Nanobody substitutions at the surface of a DUF1905 domain

A tryptophan flanked by two glycines marks one loop of the target, a DUF1905 domain-containing protein from Micrococcales. The binder was a 116-residue nanobody (VHH). All structures and binding outcomes described here were computed, and none was measured.

Target sequence: MDLEVTGDIWYWRGPSPFHFVTVDDEGAEFLREIMREVTYGWGMIPVQARIGDTPYTTSLFPKNGGYIVPIKDAVRRAEELEDGDVVTISMTVTSSRWR

Starting nanobody: EVQLVESGGGLVQAGGSLRLFCAASGFTVSDYNMAWLRQAPGKRREWVALIAFFGMTNYADSVKDRFTISRDNAKNTVSLQMNSLKPEDTAIYFCARLGDFYYDLWGQGTQVTVSS

Predicted starting complex, target first:
């Protein structure tokens, strides 16, 4: 199950500062439908992601009724991305029971 | 090698408080998304709280505003402060690490019993 997210990179200052992209409303609805199949209720969605040529694993974090996508520093540096840049993140969400 | 060990469970009266601890060995807790889950007798296991590696926290609706997940990076532990406990909070509480696709490491659990 695949999702593509496009958005601005933003920076969150703490408690461990990090960079994110917010999933738009259409993507958030898709993710909520997938999550009905999870064995446990829980607060993140593991994904295999890709920005440009750089694959990485991460987990989507639920926030304010939607989701945010963490961007690892190594990926951001490899793709030469900075705060405010618009980025497209492709990702695969598995439908397997999450153990 | 890698393991999680829960402690702090026990018997407490409704309205009381209890703090659970999860000690990790073989890996650094702040590198991972860490969670508490629980299972009451005859019920399916349910997620309770999560602290992401970047420090944001999230909670199941049933415990929001009563429970607080935190971590102590110096001690390599994750904690769950449980306030205003209700009999329906009675369960075995598990600490778990969220891996790439599923929770890939579990503690053995600690029993919490809330009496009326």

Residues were numbered sequentially along each chain, without an antibody numbering scheme. Every substitution was made in the binder, on the best design so far, termed the baseline. At the start, the binder's CDR2 lay against target W12, F18, F20 and F61, while its framework and CDR3 met the target loop containing Y40 and W42.

1. In simulations of the complex, the L50M variant bound far less favorably than the baseline. Binder L50, in CDR2, had rested against target M44 and F61. Methionine is similarly hydrophobic but unbranched and more flexible. No reliable pose emerged, so the loss could not be traced to particular contacts.

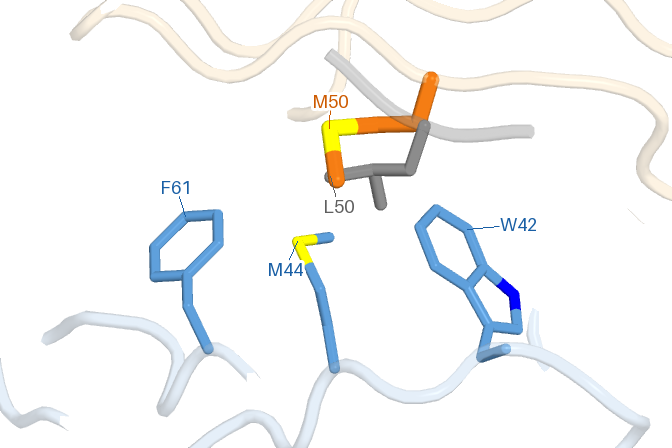
L50M near target W42, M44 and F61, with the old side chain gray, the new one orange and target residues blue. Throughout, dashed lines are the polar contacts of just the one model drawn; the description keeps to bonds found in a majority of the models.

2. With G55S+L98S+F101L, predicted affinity increased, and this variant became the baseline. In CDR2, S55 packed against target P15 and hydrogen-bonded to S16, where glycine had made only glancing contact. In CDR3, S98 gave up leucine's packing on target W42 and P46, while position 101 moved from target T94 to P46 and T57. Binder D100 also gained a salt bridge with target K72 and a backbone hydrogen bond to S59. No single substitution could be credited.

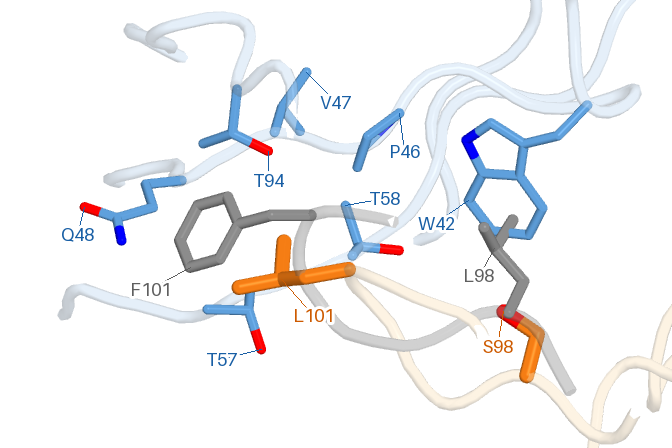
F101L and L98S near target W42, P46, T57 and T94.

3. Introduced into the binder, D100E compromised the computed affinity. The CDR3 glutamate kept a hydrogen bond to target T57 but lost the packing on T57 and T58, the bond to S59 and the salt bridge with K72. Since the charge was unchanged, the extra methylene probably spoiled the geometry.

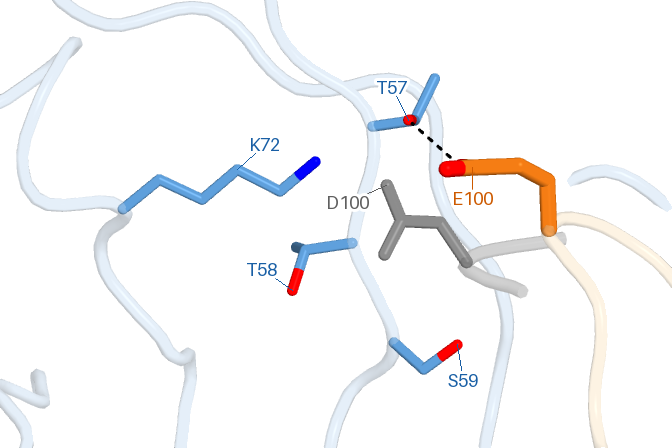
D100E near target T57, T58, S59 and K72.

4. The N58F variant was predicted to be a much weaker binder than the baseline. The CDR2 asparagine had hydrogen-bonded to the backbone of target G43 and lain against F61. Phenylalanine lost that bond and contacted target W42, F61 and P62, while binder M56 left target F20 and F61. The ring may have been too bulky for this space.

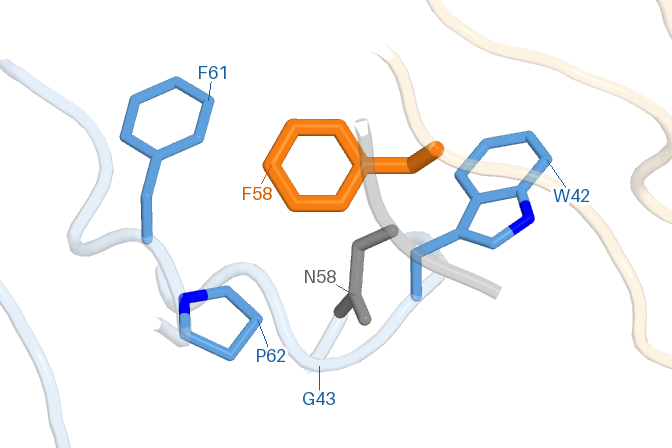
N58F near target W42, G43, F61 and P62.

5. In the modelled complex, L101S+Y102F+Y103F bound far less favorably than the baseline. Within CDR3, serine surrendered most of leucine's packing on target P46 and T57. Position 102, already marginal, lost steady contact, while F103 still met target W42 and W98. Reduced packing at 101 was a plausible cause, but the removal of two hydroxyls could also have contributed.

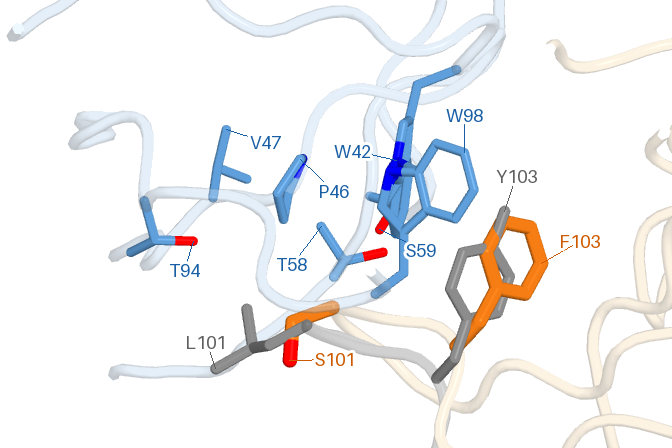
L101S and Y103F near target W42, P46, S59 and W98.

6. When L50M was made on the current baseline, predicted affinity decreased. This time a pose was obtained, in which methionine kept target M44 but exchanged F61 for W42, and binder M56 lost target F20 and F61. Both results suggested that leucine's branched shape suited this hydrophobic patch better.

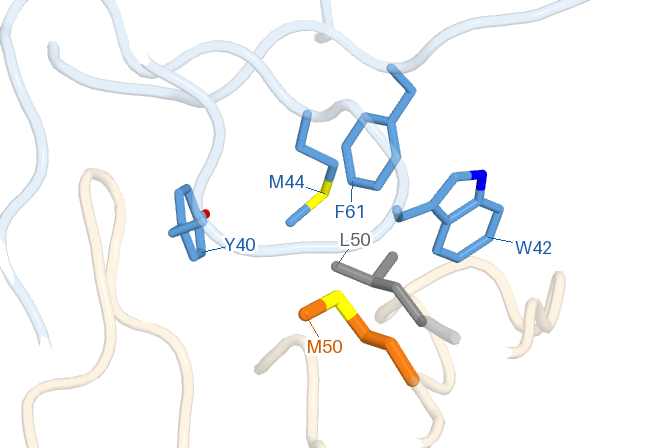
L50M near target Y40, W42, M44 and F61.

7. Introducing N58G improved the computed affinity, and it was carried into the baseline. Glycine forfeited the hydrogen bond to target G43 and the packing on F61, only grazing W42. The pose shifted, bringing binder N33 and F53 onto target F61, although binder R44 came near the like-charged target R99. Removing the side chain may have let CDR2 settle more comfortably.

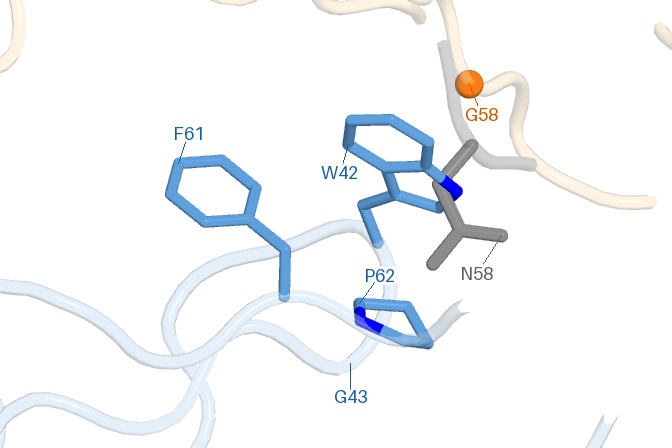
N58G near target W42, G43, F61 and P62.

8. The Y103L variant was a far weaker binder than the baseline in the model. In the shifted pose, this CDR3 tyrosine had packed against target Y40 and W98 and hydrogen-bonded to the Y40 backbone. Leucine, lacking both ring and hydroxyl, did neither and merely brushed target R99. A backbone bond between binder D100 and target S59 also disappeared.

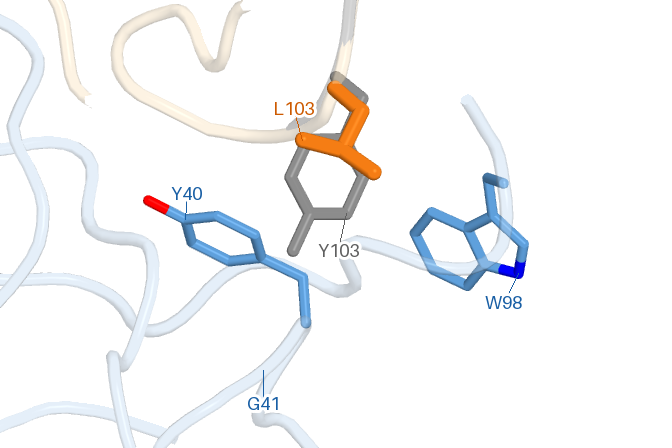
Y103L near target Y40, G41 and W98.

9. In simulations, the L101N variant bound about as favorably as the baseline and was not retained. Asparagine kept leucine's packing on target P46 and T57, and hydrogen-bonded to S59 and to the backbone of V47, which leucine had packed against. Binder D100 lost its bond to target T57. The new polar contacts may only have offset such losses and the cost of burying an amide.

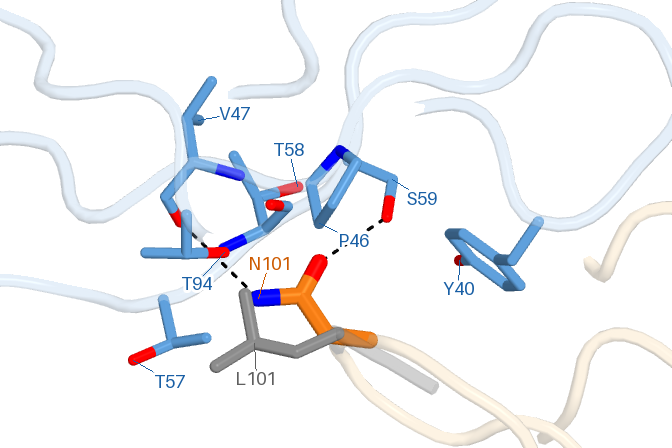
L101N near target P46, V47, T57 and S59.

10. With N33I, predicted affinity fell sharply. Both asparagine and isoleucine packed against target F61 from CDR1, but binder A52 and F54 lost that ring, and binder S55 lost its hydrogen bond to target S16. The branched side chain may have displaced the neighboring CDR2.

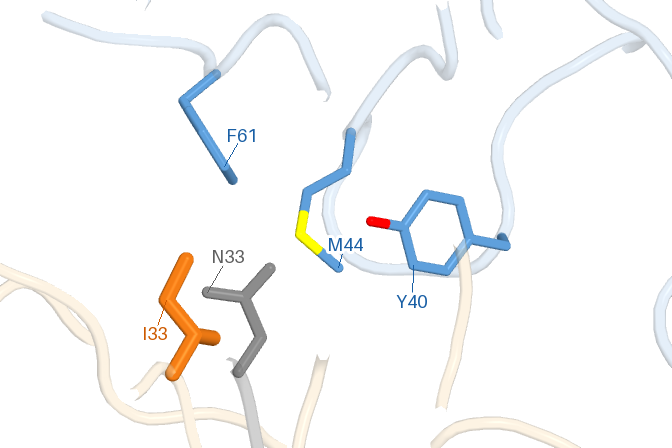
N33I near target Y40, M44 and F61.

11. Introduced together, L50F+S98D+G99R severely compromised the computed affinity. Binder L50 had packed on target W42 and M44, S98 had hydrogen-bonded to target Y40, and G99 had lain lightly against it. The variant added bulk and two charges near these hydrophobic residues, but it gave no dependable pose, and the cause remained unresolved.

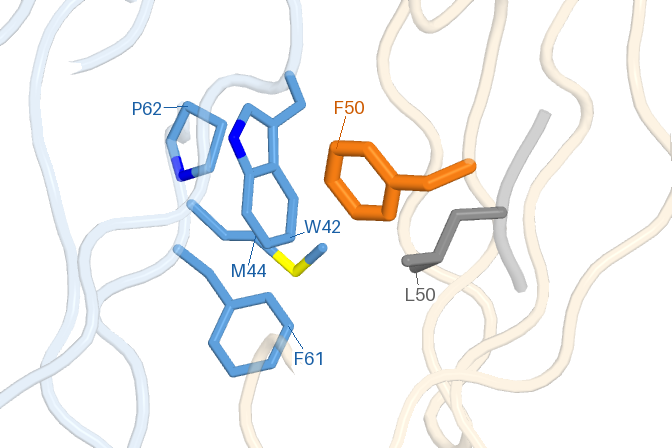
L50F near target W42, M44, F61 and P62.

12. The L101I variant was predicted to be a stronger binder, and it replaced the baseline. Isoleucine kept target P46 and T57 and exchanged V47 for T58. Binder Y102 gained packing on target Y40, P46 and T94, although D100 lost its bond to T57 and its packing on T58. Branching closer to the backbone may have fitted these strands better and helped seat the adjacent tyrosine.

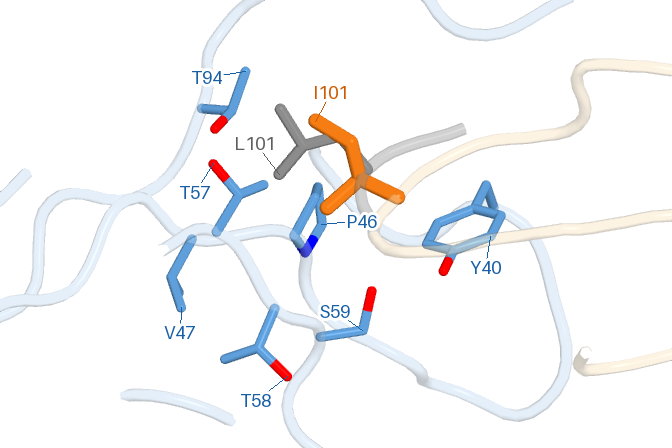
L101I near target P46, V47, T57 and T58.

13. In the simulated complex, the Y103F variant bound much less favorably than the baseline. Phenylalanine still packed on target Y40 but lost the hydrogen bond to its backbone and the contact with W98. Only the hydroxyl had been removed, which suggested that it anchored the ring.

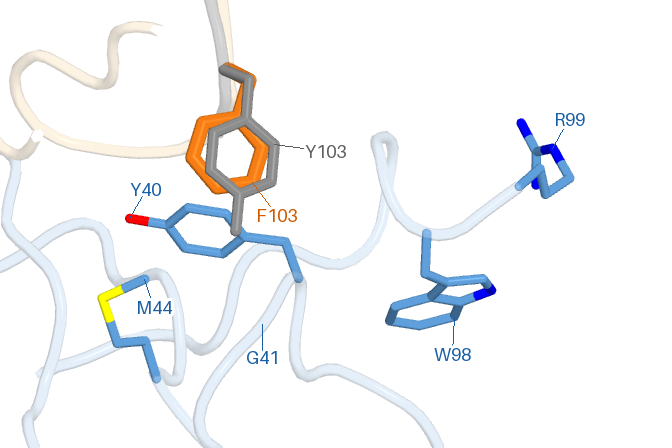
Y103F near target Y40, G41 and W98.

14. Following F53M, predicted affinity decreased. In CDR2, methionine preserved the backbone hydrogen bond to target S16 and the packing on F18, but did not reach F61, which binder N33 also lost. The flexible chain may have been a poor match for this aromatic surface.

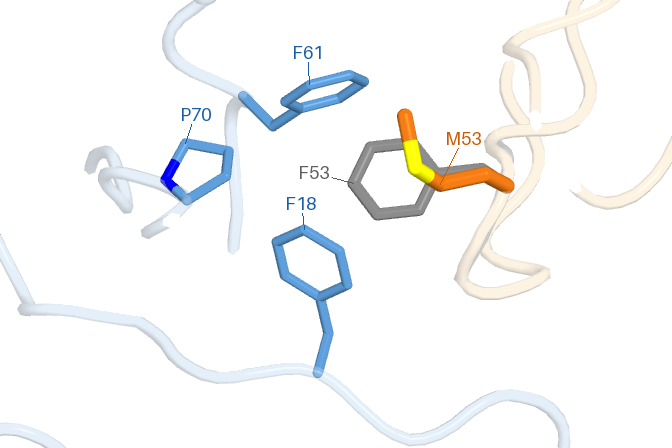
F53M near target F18, F61 and P70.

15. Placed in the binder, S55R greatly reduced the computed affinity. Arginine packed against target P15 as serine had, and binder F53 lost target F61. These small changes did not explain the size of the effect, although a long, charged side chain may have been hard to accommodate.

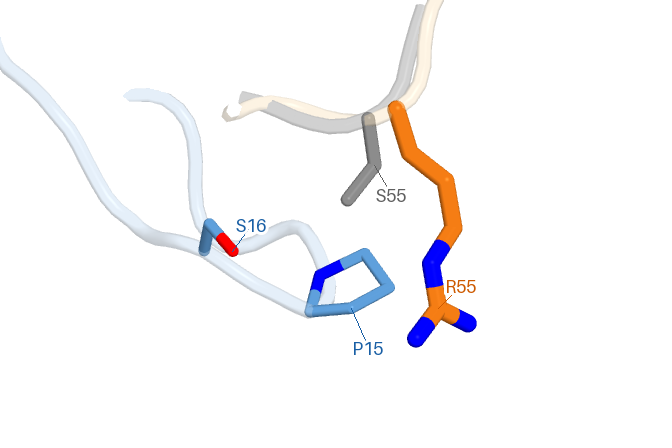
S55R near target P15 and S16.

16. The G58L variant was modelled as a far weaker binder than the baseline. Leucine packed against target W42, M44 and P62, where glycine had scarcely made contact. However, binder F53 lost target F61, and binder S98 and D100 lost hydrogen bonds to target Y40 and S59, respectively. As with phenylalanine, bulk here appeared to disturb the wider interface.

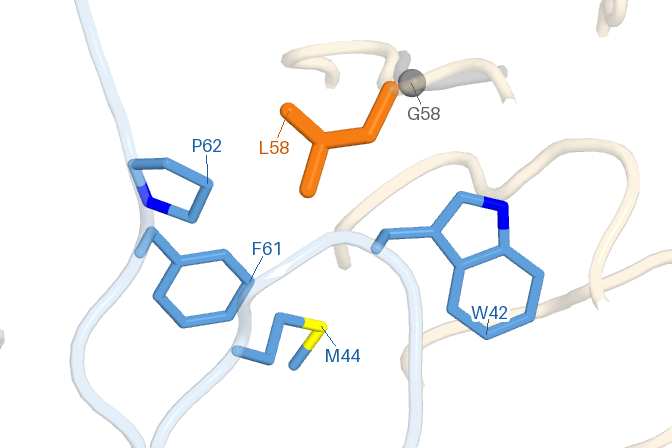
G58L near target W42, M44, F61 and P62.

17. In simulations, the F53V variant bound about as favorably as the baseline, which was kept. Valine only skimmed target S16 and F18 and lost F61, while binder F54 picked up target F18 and binder M56 gained F20 and I68. These neighbors may have compensated, though similar gains had accompanied methionine, and the contacts did not clearly explain the difference.

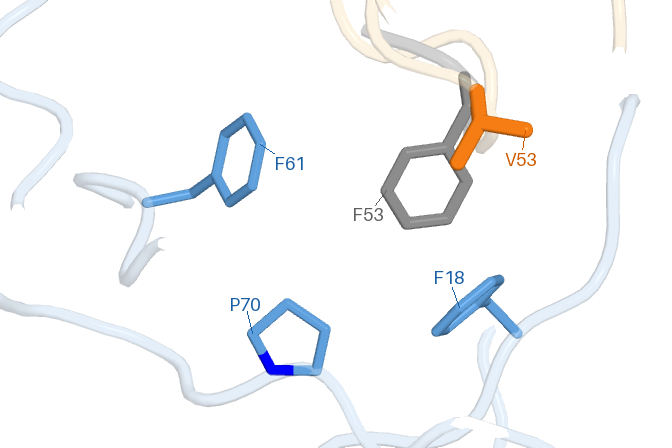
F53V near target F18, F61 and P70.

18. With S30Y+S98Y+Y103I, predicted affinity dropped steeply, and no credible pose was found. Binder S30, in CDR1, had made no stable contact, whereas S98 and Y103 had both hydrogen-bonded to target Y40. The result was consistent with the other replacements of Y103 but could not be assigned to one substitution.

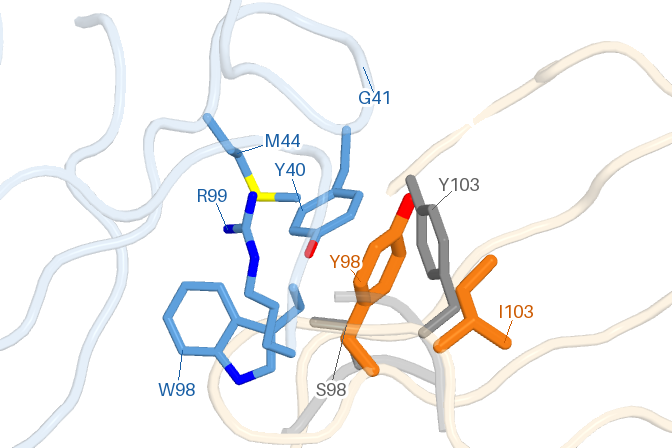
Y103I and S98Y near target Y40, M44 and W98.

The best design was variant 12, which carried G55S+N58G+L98S+F101I relative to the start. It was predicted to bind far more favorably than the starting nanobody, with a confidently modelled interface.

Final nanobody: EVQLVESGGGLVQAGGSLRLFCAASGFTVSDYNMAWLRQAPGKRREWVALIAFFSMTGYADSVKDRFTISRDNAKNTVSLQMNSLKPEDTAIYFCARSGDIYYDLWGQGTQVTVSS

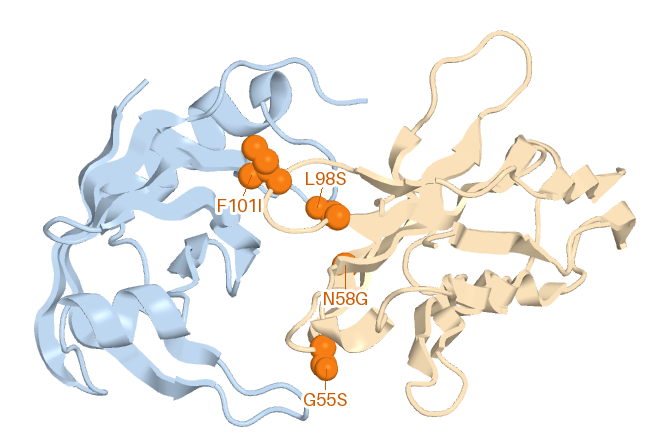
The final complex, with the target pale blue, the binder pale orange and side chains that differ from the start as orange spheres.

In CDR3, the predictions favored tyrosine at binder position 103, with both its ring and its hydroxyl engaging target Y40. They favored aspartate over glutamate at 100, facing target S59 and K72, and isoleucine at 101, against P46, T57 and T58. Binder Y102 packed broadly beside these, and S98 hydrogen-bonded to target Y40, although neither position was varied alone.

Elsewhere, the models preferred leucine at binder position 50, against target W42 and M44, asparagine over isoleucine at 33, serine over arginine at 55, and glycine at 58. Position 53 accepted phenylalanine or valine, while the unvaried binder F54 covered target F20, F61 and I68. The predictions disfavored methionine at 50 or 53, any tested replacement of Y103, and bulky side chains at 58, even where they added contacts of their own.